# Shaping a minibinder against a bacterial SnoaL-like protein

The target is a bacterial protein containing a SnoaL-like domain. Its binding site combines helices, strands and loops, and presents aromatic and aliphatic side chains alongside several arginines.

Target sequence: MTDTSPKAVVLRAMNLFDGSRAGTDRYLGMFAESAVWEFAPTAESPRWSRVEGKEAARALYYRVYDQRHGVSSTVHEVVAEGDSVVVAYTYSGTVSADVPGFPAGSRRNFECVNLYKVRDGLIVRCVQYTGSPVLAEPAEKGLP

Starting minibinder, 64 residues: MKKMIIVALRFHLMFAGNPKEFFKEEGVDLSGLSFEEAVEVLDDFFEGEMEKEDIEHILKPYYQ

Co-folded model of the target and the binder:
């Protein structure tokens, strides 16, 4: 029997996402149809952004991740209380073009925190806080 | 109308993408424009859905 606690639902969703369209579809399968995504301000984008509904989120995720390779997330901390789940994690991905500070082919890490709300075994809200990117360390150092 | 483009732009910039490349794909050519000209073109493109101050913030690192 699949554990439907808010914590288990969110961790299952985090494990399903891999940046592919199929991974996106499986990830979004953990969300309610009317779920909402919110993205906190960053230095580059100083306003909150909001996406309403699973179909809008699918279109966004496809657009964003179709141009990314080697996407992975490493969860560091999970805290749950009631319907709320907070996940601290590192997102890693490969840069496909030269940009200032990040040569093509380099990996970049983002230190992130997501706040999820879960109702009736489905995620109804995701709030994402994203830190500034840094170059990733070599993979052998990332193995504890 | 333009809300999804604003969110997509956020992710393009987060992944260290140049805004000129992003807008070229949206059919907006910023090449050869001054900072002030580029701000006005994007203000028109966004139809008021992005504040002019935010457009300036995004563009400023790419102009002297």
């Amino acid at each position: 029997m699949t554990d439907t606690s808010p914590k288990a639902v969110v961790l299952r969703a985090m494990n399903l996402f891999d940046g592919s369209r199929a991974g996106t579809d499986r990830y979004l399968g953990m969300f309610a149809e009317s779920a909402v995504w919110e993205f906190a301000p960053t230095a580059e984008s100083p306003r909150w952004s909001r996406v309403e509904g699973k179909e809008a989120a699918r279109a966004l995720y496809y657009r964003v991740y179709d141009q990314r390779h080697g996407v992975s997330s490493t969860v560091h901390e999970v805290v749950a209380e009631g319907d709320s789940v907070v996940v601290a994690y590192t997102y890693s991905g490969t840069v496909s073009a030269d940009v200032p500070g990040f040569p093509a082919g380099s990996r970049r890490n983002f230190e992130c925190v997501n706040l999820y709300k879960v109702r009736d075994g489905l995620i109804v809200r995701c709030v994402q806080y994203t830190g500034s990117p840094v170059l990733a360390e070599p993979a052998e150092k990332g193995l504890p | 109308m333009k809300k999804m483009i604003i969110v997509a732009l956020r992710f393009h910039l987060m992944f260290a993408g140049n805004p000129k490349e992003f807008f070229k794909e949206e059919g907006v050519d910023l090449s050869g424009l001054s900072f002030e000209e580029a701000v006005e073109v994007l203000d028109d493109f966004f139809e008021g859905e992005m504040e002019k101050e935010d457009i300036e913030h995004i563009l400023k690192p790419y102009y002297q």

Nothing here is measured: every structure and every effect on binding is a model's prediction. Each mutant is built on, and compared with, the best design so far, called the template.

## 1. Arg10→Met

Arg10, in the binder's first helix, lies against target Phe39 and Ser45 and hydrogen-bonds to the backbone of target Ala40. Methionine is predicted to be beneficial, and this mutant becomes the template.

Met10 stays against Ser45 and adds a backbone hydrogen bond to it. Binder Phe11, Leu13 and Met14 gain contact with target Tyr61, Glu44 and Phe39 respectively, while binder Met4 and Val7 lose some packing. A shorter, uncharged side chain may let this stretch of helix settle more closely.

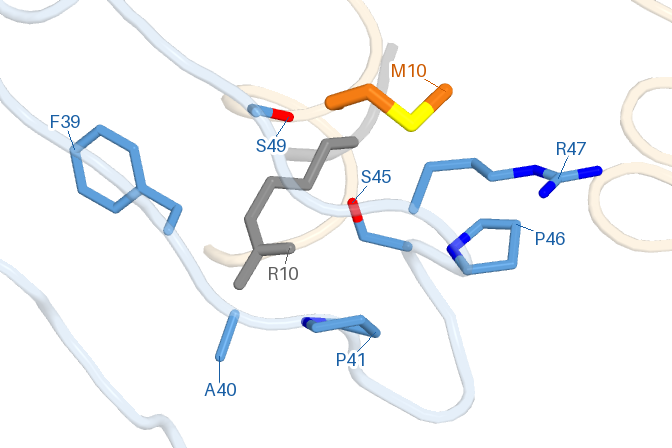
Arg10→Met near target Phe39, Ala40 and Ser45, with the old side chain gray, the new one orange and target residues blue. These views use one predicted model apiece and draw its polar contacts as dashes; the description keeps to bonds found in a majority of the models.

## 2. Met10→Pro

Proline replaces the methionine that touches and hydrogen-bonds to target Ser45. The predicted effect is strongly deleterious, and no reliable bound arrangement emerges. Proline lacks the amide hydrogen that a helix needs, so it probably distorts this part of the binding surface.

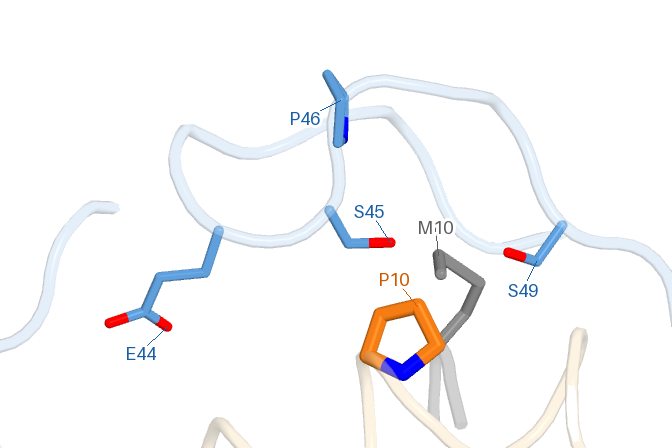
Met10→Pro beside target Glu44, Ser45 and Pro46.

## 3. Met10→Ile

The same methionine, resting against target Ser45, now becomes isoleucine. This is predicted to be deleterious, and the binder cannot be placed with confidence. Both residues are hydrophobic, so shape is the likely difference: isoleucine branches next to the backbone and may crowd the target loop.

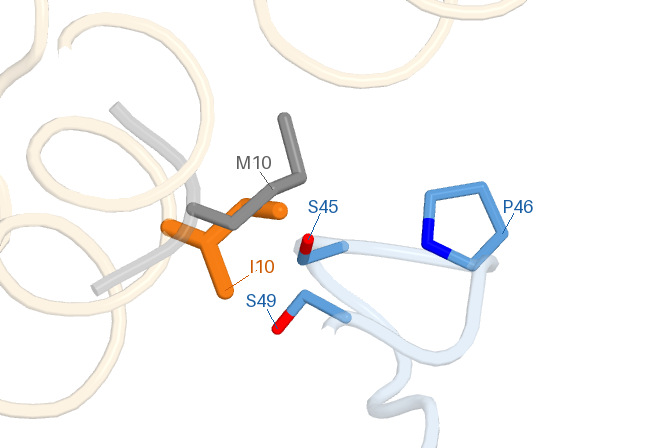
Met10→Ile beside target Ser45, Pro46 and Ser49.

## 4. Glu26→Tyr

Glu26, in the binder's second helix, forms a salt bridge with target Arg63. Tyrosine is predicted to be neutral, and the template keeps glutamate. Tyr26 hydrogen-bonds to the same arginine, which may offset the lost charge pair.

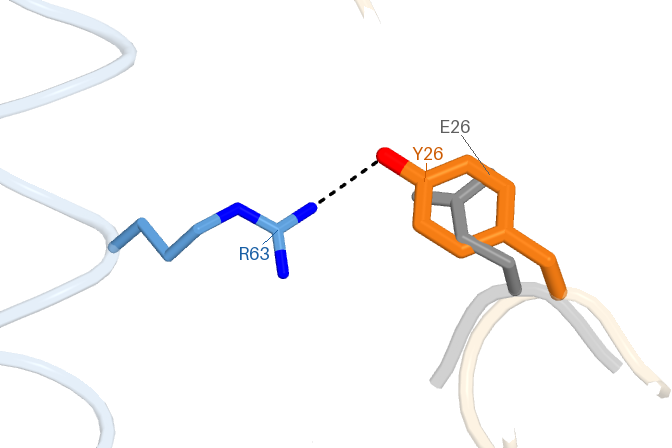
Glu26→Tyr with target Arg63.

## 5. Phe11→Met

Phe11, in the binder's first helix, sits against a hydrophobic patch of target Phe39, Leu60, Tyr61 and Val64. The prediction for methionine is neutral, and it is not adopted.

Met11 reaches all of these except Tyr61. Target Arg63 gains contact with binder Ala8 but loses a salt bridge to binder Glu25. The patch appears to accept nonpolar packing without an aromatic ring.

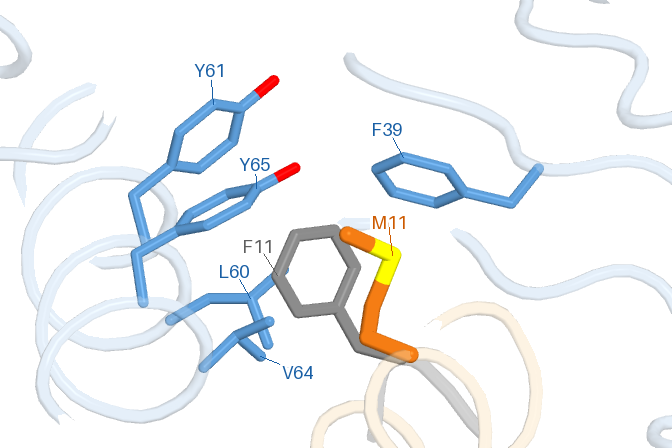
Phe11→Met among target Phe39, Leu60, Tyr61 and Val64.

## 6. Met14→Phe

One helical turn along, binder Met14 touches Phe39 and Thr130 on the target's strands. Phenylalanine is predicted to be deleterious, leaving the complex poorly defined. A broad, rigid ring may not fit the space that methionine occupies.

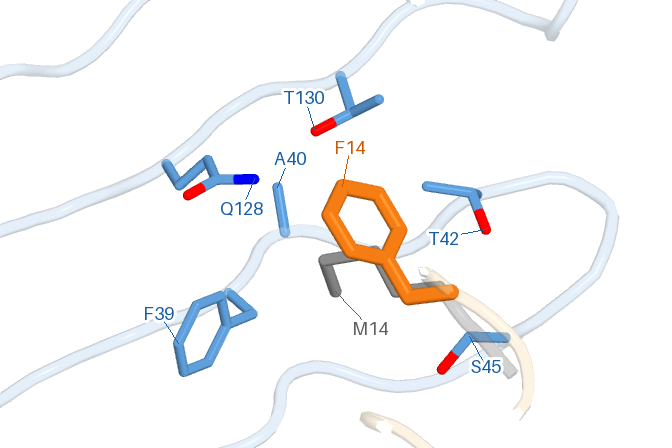
Met14→Phe near target Phe39, Thr42 and Thr130.

## 7. Phe11→Ile

Isoleucine replaces the binder ring that contacts target Phe39, Leu60, Tyr61 and Val64. The replacement is predicted to be neutral, so Phe11 stays.

Like methionine, Ile11 loses only Tyr61 from that patch. Binder Met14 gains target Thr42, while binder Leu13, Glu25 and Ile58 lose contacts. Again, a smaller hydrophobic side chain seems sufficient.

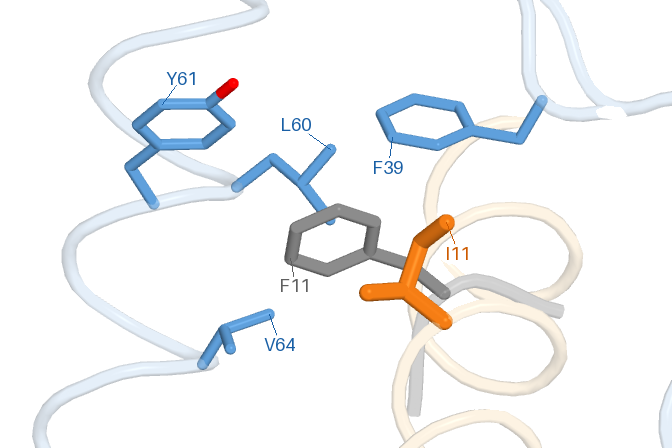
Phe11→Ile among target Phe39, Leu60, Tyr61 and Val64.

## 8. Ala16→Lys

Ala16, in the loop after the binder's first helix, touches target His69. The model predicts a deleterious effect for lysine and gives no dependable pose. A long, positive side chain may be crowded here, or repelled by nearby target Arg108.

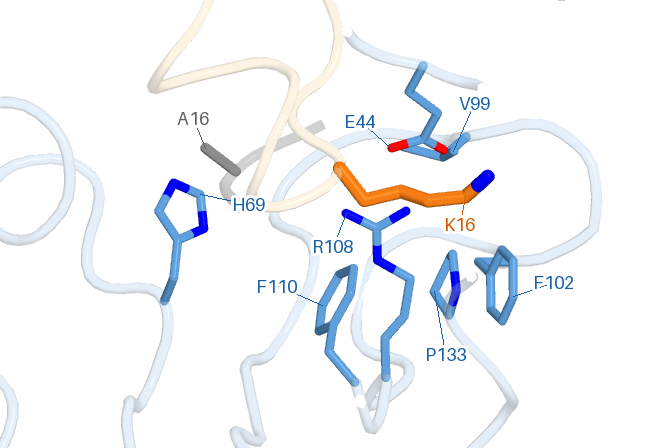
Ala16→Lys laid onto the template's pose, near target His69, Arg108 and Phe110.

## 9. Phe22→Glu

Phe22, in the binder's second helix, leans on target Arg63. Glutamate is predicted to be deleterious, and the binding geometry becomes uncertain. Although it could in principle pair with arginine, it probably cannot replace the ring's packing against that side chain or within the binder.

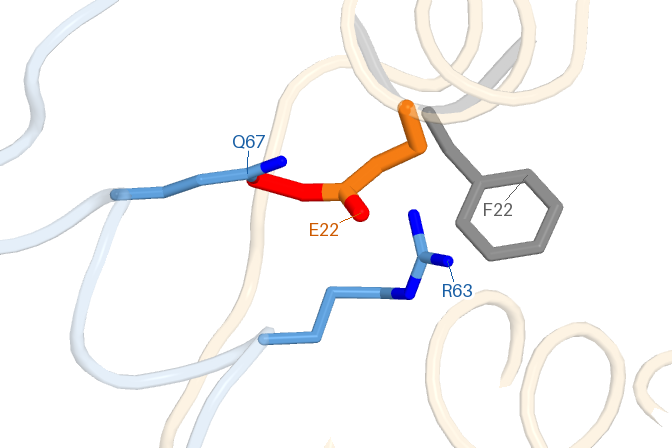
Phe22→Glu beside target Arg63 and Gln67.

## 10. Phe15→Leu

At the end of the binder's first helix, Phe15 contacts target Tyr91. Leucine is predicted to be beneficial and is carried forward.

Leu15 retains Tyr91, reaches target Tyr65 and makes a backbone hydrogen bond to target Arg68. Binder His12 also gains hydrogen bonds to Arg68, and binder Phe11 trades target Tyr61 for Tyr65. Binder Glu25 loses its salt bridge to target Arg63, and binder Ile58 leaves target Pro46. The smaller side chain plausibly lets the helix end seat against Arg68.

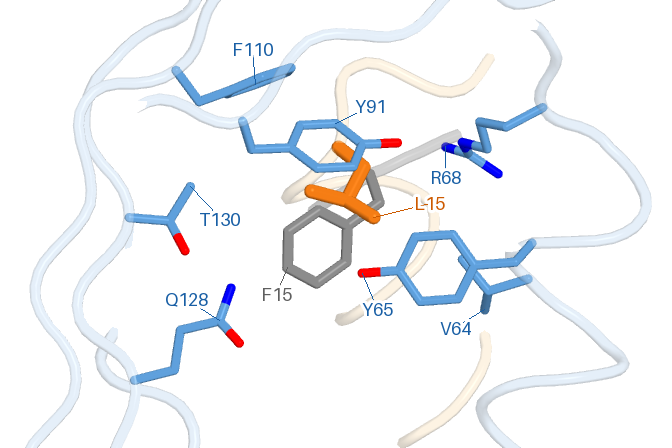
Phe15→Leu among target Tyr65, Arg68 and Tyr91.

## 11. Ala16→Ser

In the current template, Ala16 makes a backbone hydrogen bond to target Arg108 and touches target Phe110 and Pro133. Serine, predicted to be beneficial, joins the template.

Ser16 preserves these contacts and adds a hydrogen bond to Arg108, although binder Phe22 loses a backbone hydrogen bond to target Arg63. Unlike lysine, a small uncharged hydroxyl group can probably engage the arginine without crowding it.

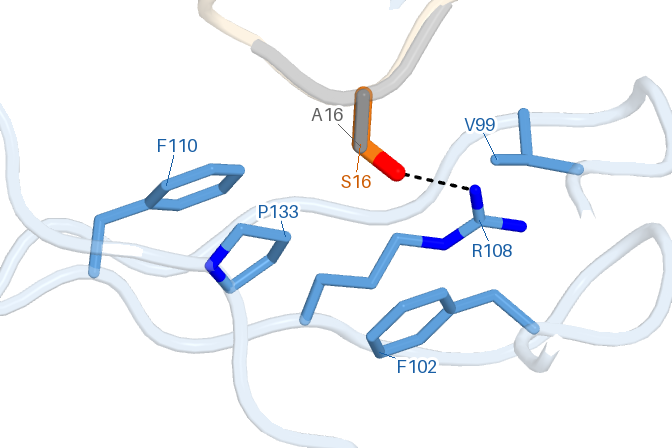
Ala16→Ser beside target Arg108, Phe110 and Pro133.

## 12. Phe11→Tyr

Binder Phe11 now lies against target Phe39, Leu60, Val64 and Tyr65. Adding a hydroxyl to its ring is predicted to be strongly deleterious, and no trustworthy complex results. Since methionine and isoleucine are tolerated in an earlier template, the likely cost is extra length or a polar group buried without a partner.

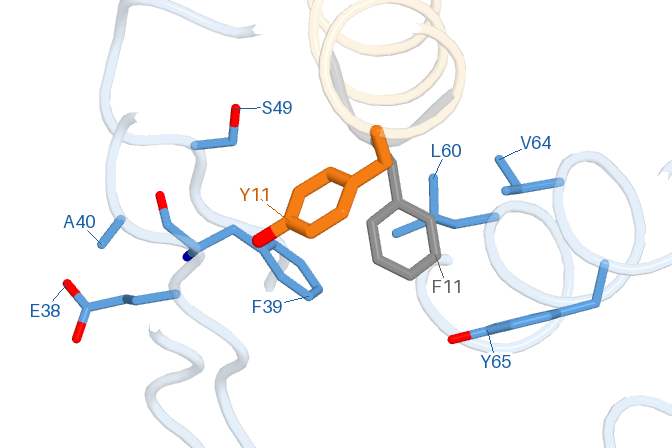
Phe11→Tyr laid onto the template's pose, among target Phe39, Leu60, Val64 and Tyr65.

## 13. Ala8→Val

Ala8, in the binder's first helix, only grazes target Leu60, Arg63 and Val64. The predicted effect of valine is deleterious.

Val8 packs against Leu60 and Arg63, and binder Met4 and Leu13 gain contacts. However, binder Val7 leaves target Leu60, binder Met14 leaves target Thr42, and binder Ser16 loses a hydrogen bond to target Arg108. Filling this gap may push the helix away from more useful interactions.

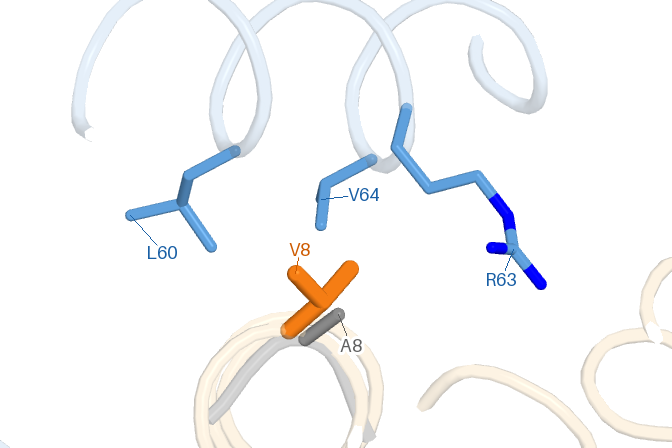
Ala8→Val facing target Leu60, Arg63 and Val64.

## 14. Met14→Ile

Binder Met14 currently touches target Phe39, Thr42 and Thr130. Isoleucine is predicted to be neutral, and methionine remains. Ile14 keeps these neighbors and adds target Ser45, suggesting that the space accepts a medium-sized aliphatic side chain more readily than a ring.

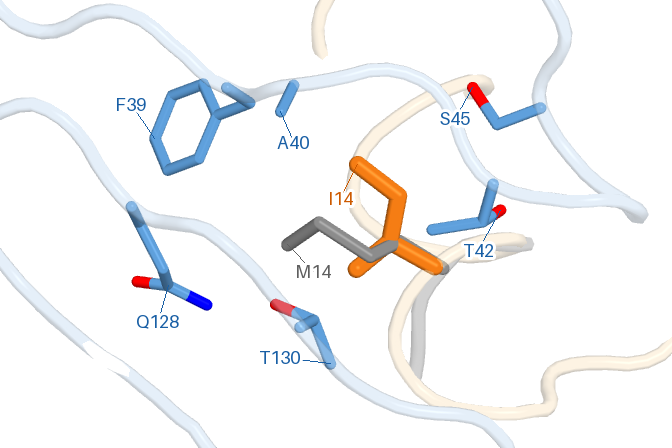
Met14→Ile near target Phe39, Thr42, Ser45 and Thr130.

## 15. Ile5→Val, Phe11→Val and His12→Asp

These replacements all fall in the binder's first helix. Ile5 has no persistent target contact, Phe11 touches target Phe39, Leu60, Val64 and Tyr65, and binder His12 hydrogen-bonds to target Arg68. Together the replacements are predicted to be beneficial, and all are kept.

Val5 likewise makes no lasting contact, and Val11 holds the patch except for Tyr65. Asp12 keeps the backbone hydrogen bond to Arg68 and forms a salt bridge with it. Binder Met10 and Leu13 gain target Pro46 and Ser45 respectively. The charge pair is a plausible contributor, but no mutant separates the three effects.

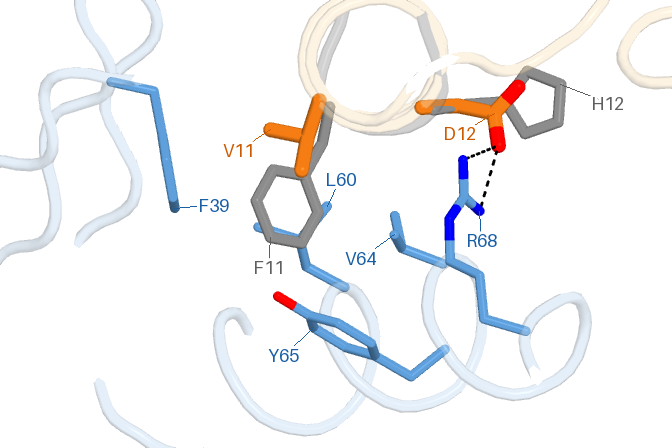
Phe11→Val and His12→Asp with target Phe39, Leu60, Val64, Tyr65 and Arg68.

## 16. Glu26→Tyr

Binder Glu26, still salt-bridged to target Arg63, again becomes tyrosine. This time the replacement is predicted to be strongly deleterious, with no well-defined bound position.

The contacts do not settle why this differs from mutant 4. Possibly binder Glu25, which also pairs with Arg63 in that earlier template, provides a backup that is now missing. A neutral prediction need not transfer between templates.

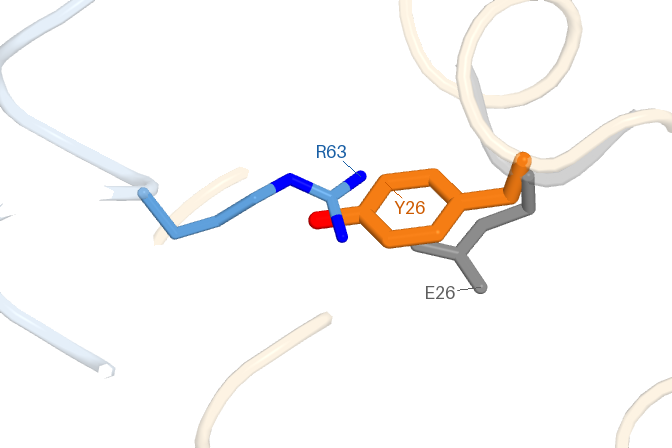
Glu26→Tyr laid onto the template's pose, with target Arg63.

## The resulting design

Mutant 15 is the best design, and is predicted to be far better than the start. It carries Ile5→Val, Arg10→Met, Phe11→Val, His12→Asp, Phe15→Leu and Ala16→Ser.

Final sequence: MKKMVIVALMVDLMLSGNPKEFFKEEGVDLSGLSFEEAVEVLDDFFEGEMEKEDIEHILKPYYQ

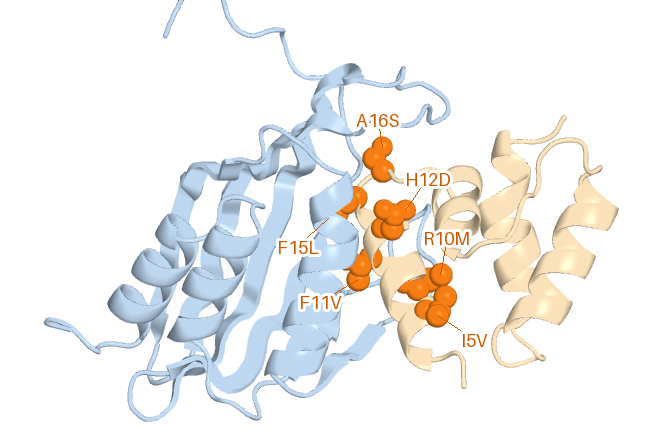
The final complex, with the target pale blue, the binder pale orange and side chains that differ from the start as orange spheres.

## What the target wants

The binder's first helix and following loop carry much of the modelled interface. The predictions favor methionine at binder position 10 against target Ser45, a nonpolar residue at 11 against target Phe39, Leu60 and Val64, methionine or isoleucine at 14, and leucine at 15 against target Tyr65 and Tyr91.

Around this core, the favored design gives the target's arginines partners: binder Asp12 for Arg68, Ser16 for Arg108, and Phe22 and Glu26 for Arg63. In the fourth helix, binder Asp54 pairs with target Arg47 and binder His57 touches target Pro46, although no mutant tests their importance.

In the binder, the predictions disfavor proline or isoleucine at 10, extra bulk at 8, tyrosine at 11, phenylalanine at 14, lysine at 16 and glutamate at 22. In the final design, they also favor keeping glutamate at 26 rather than exchanging it for tyrosine.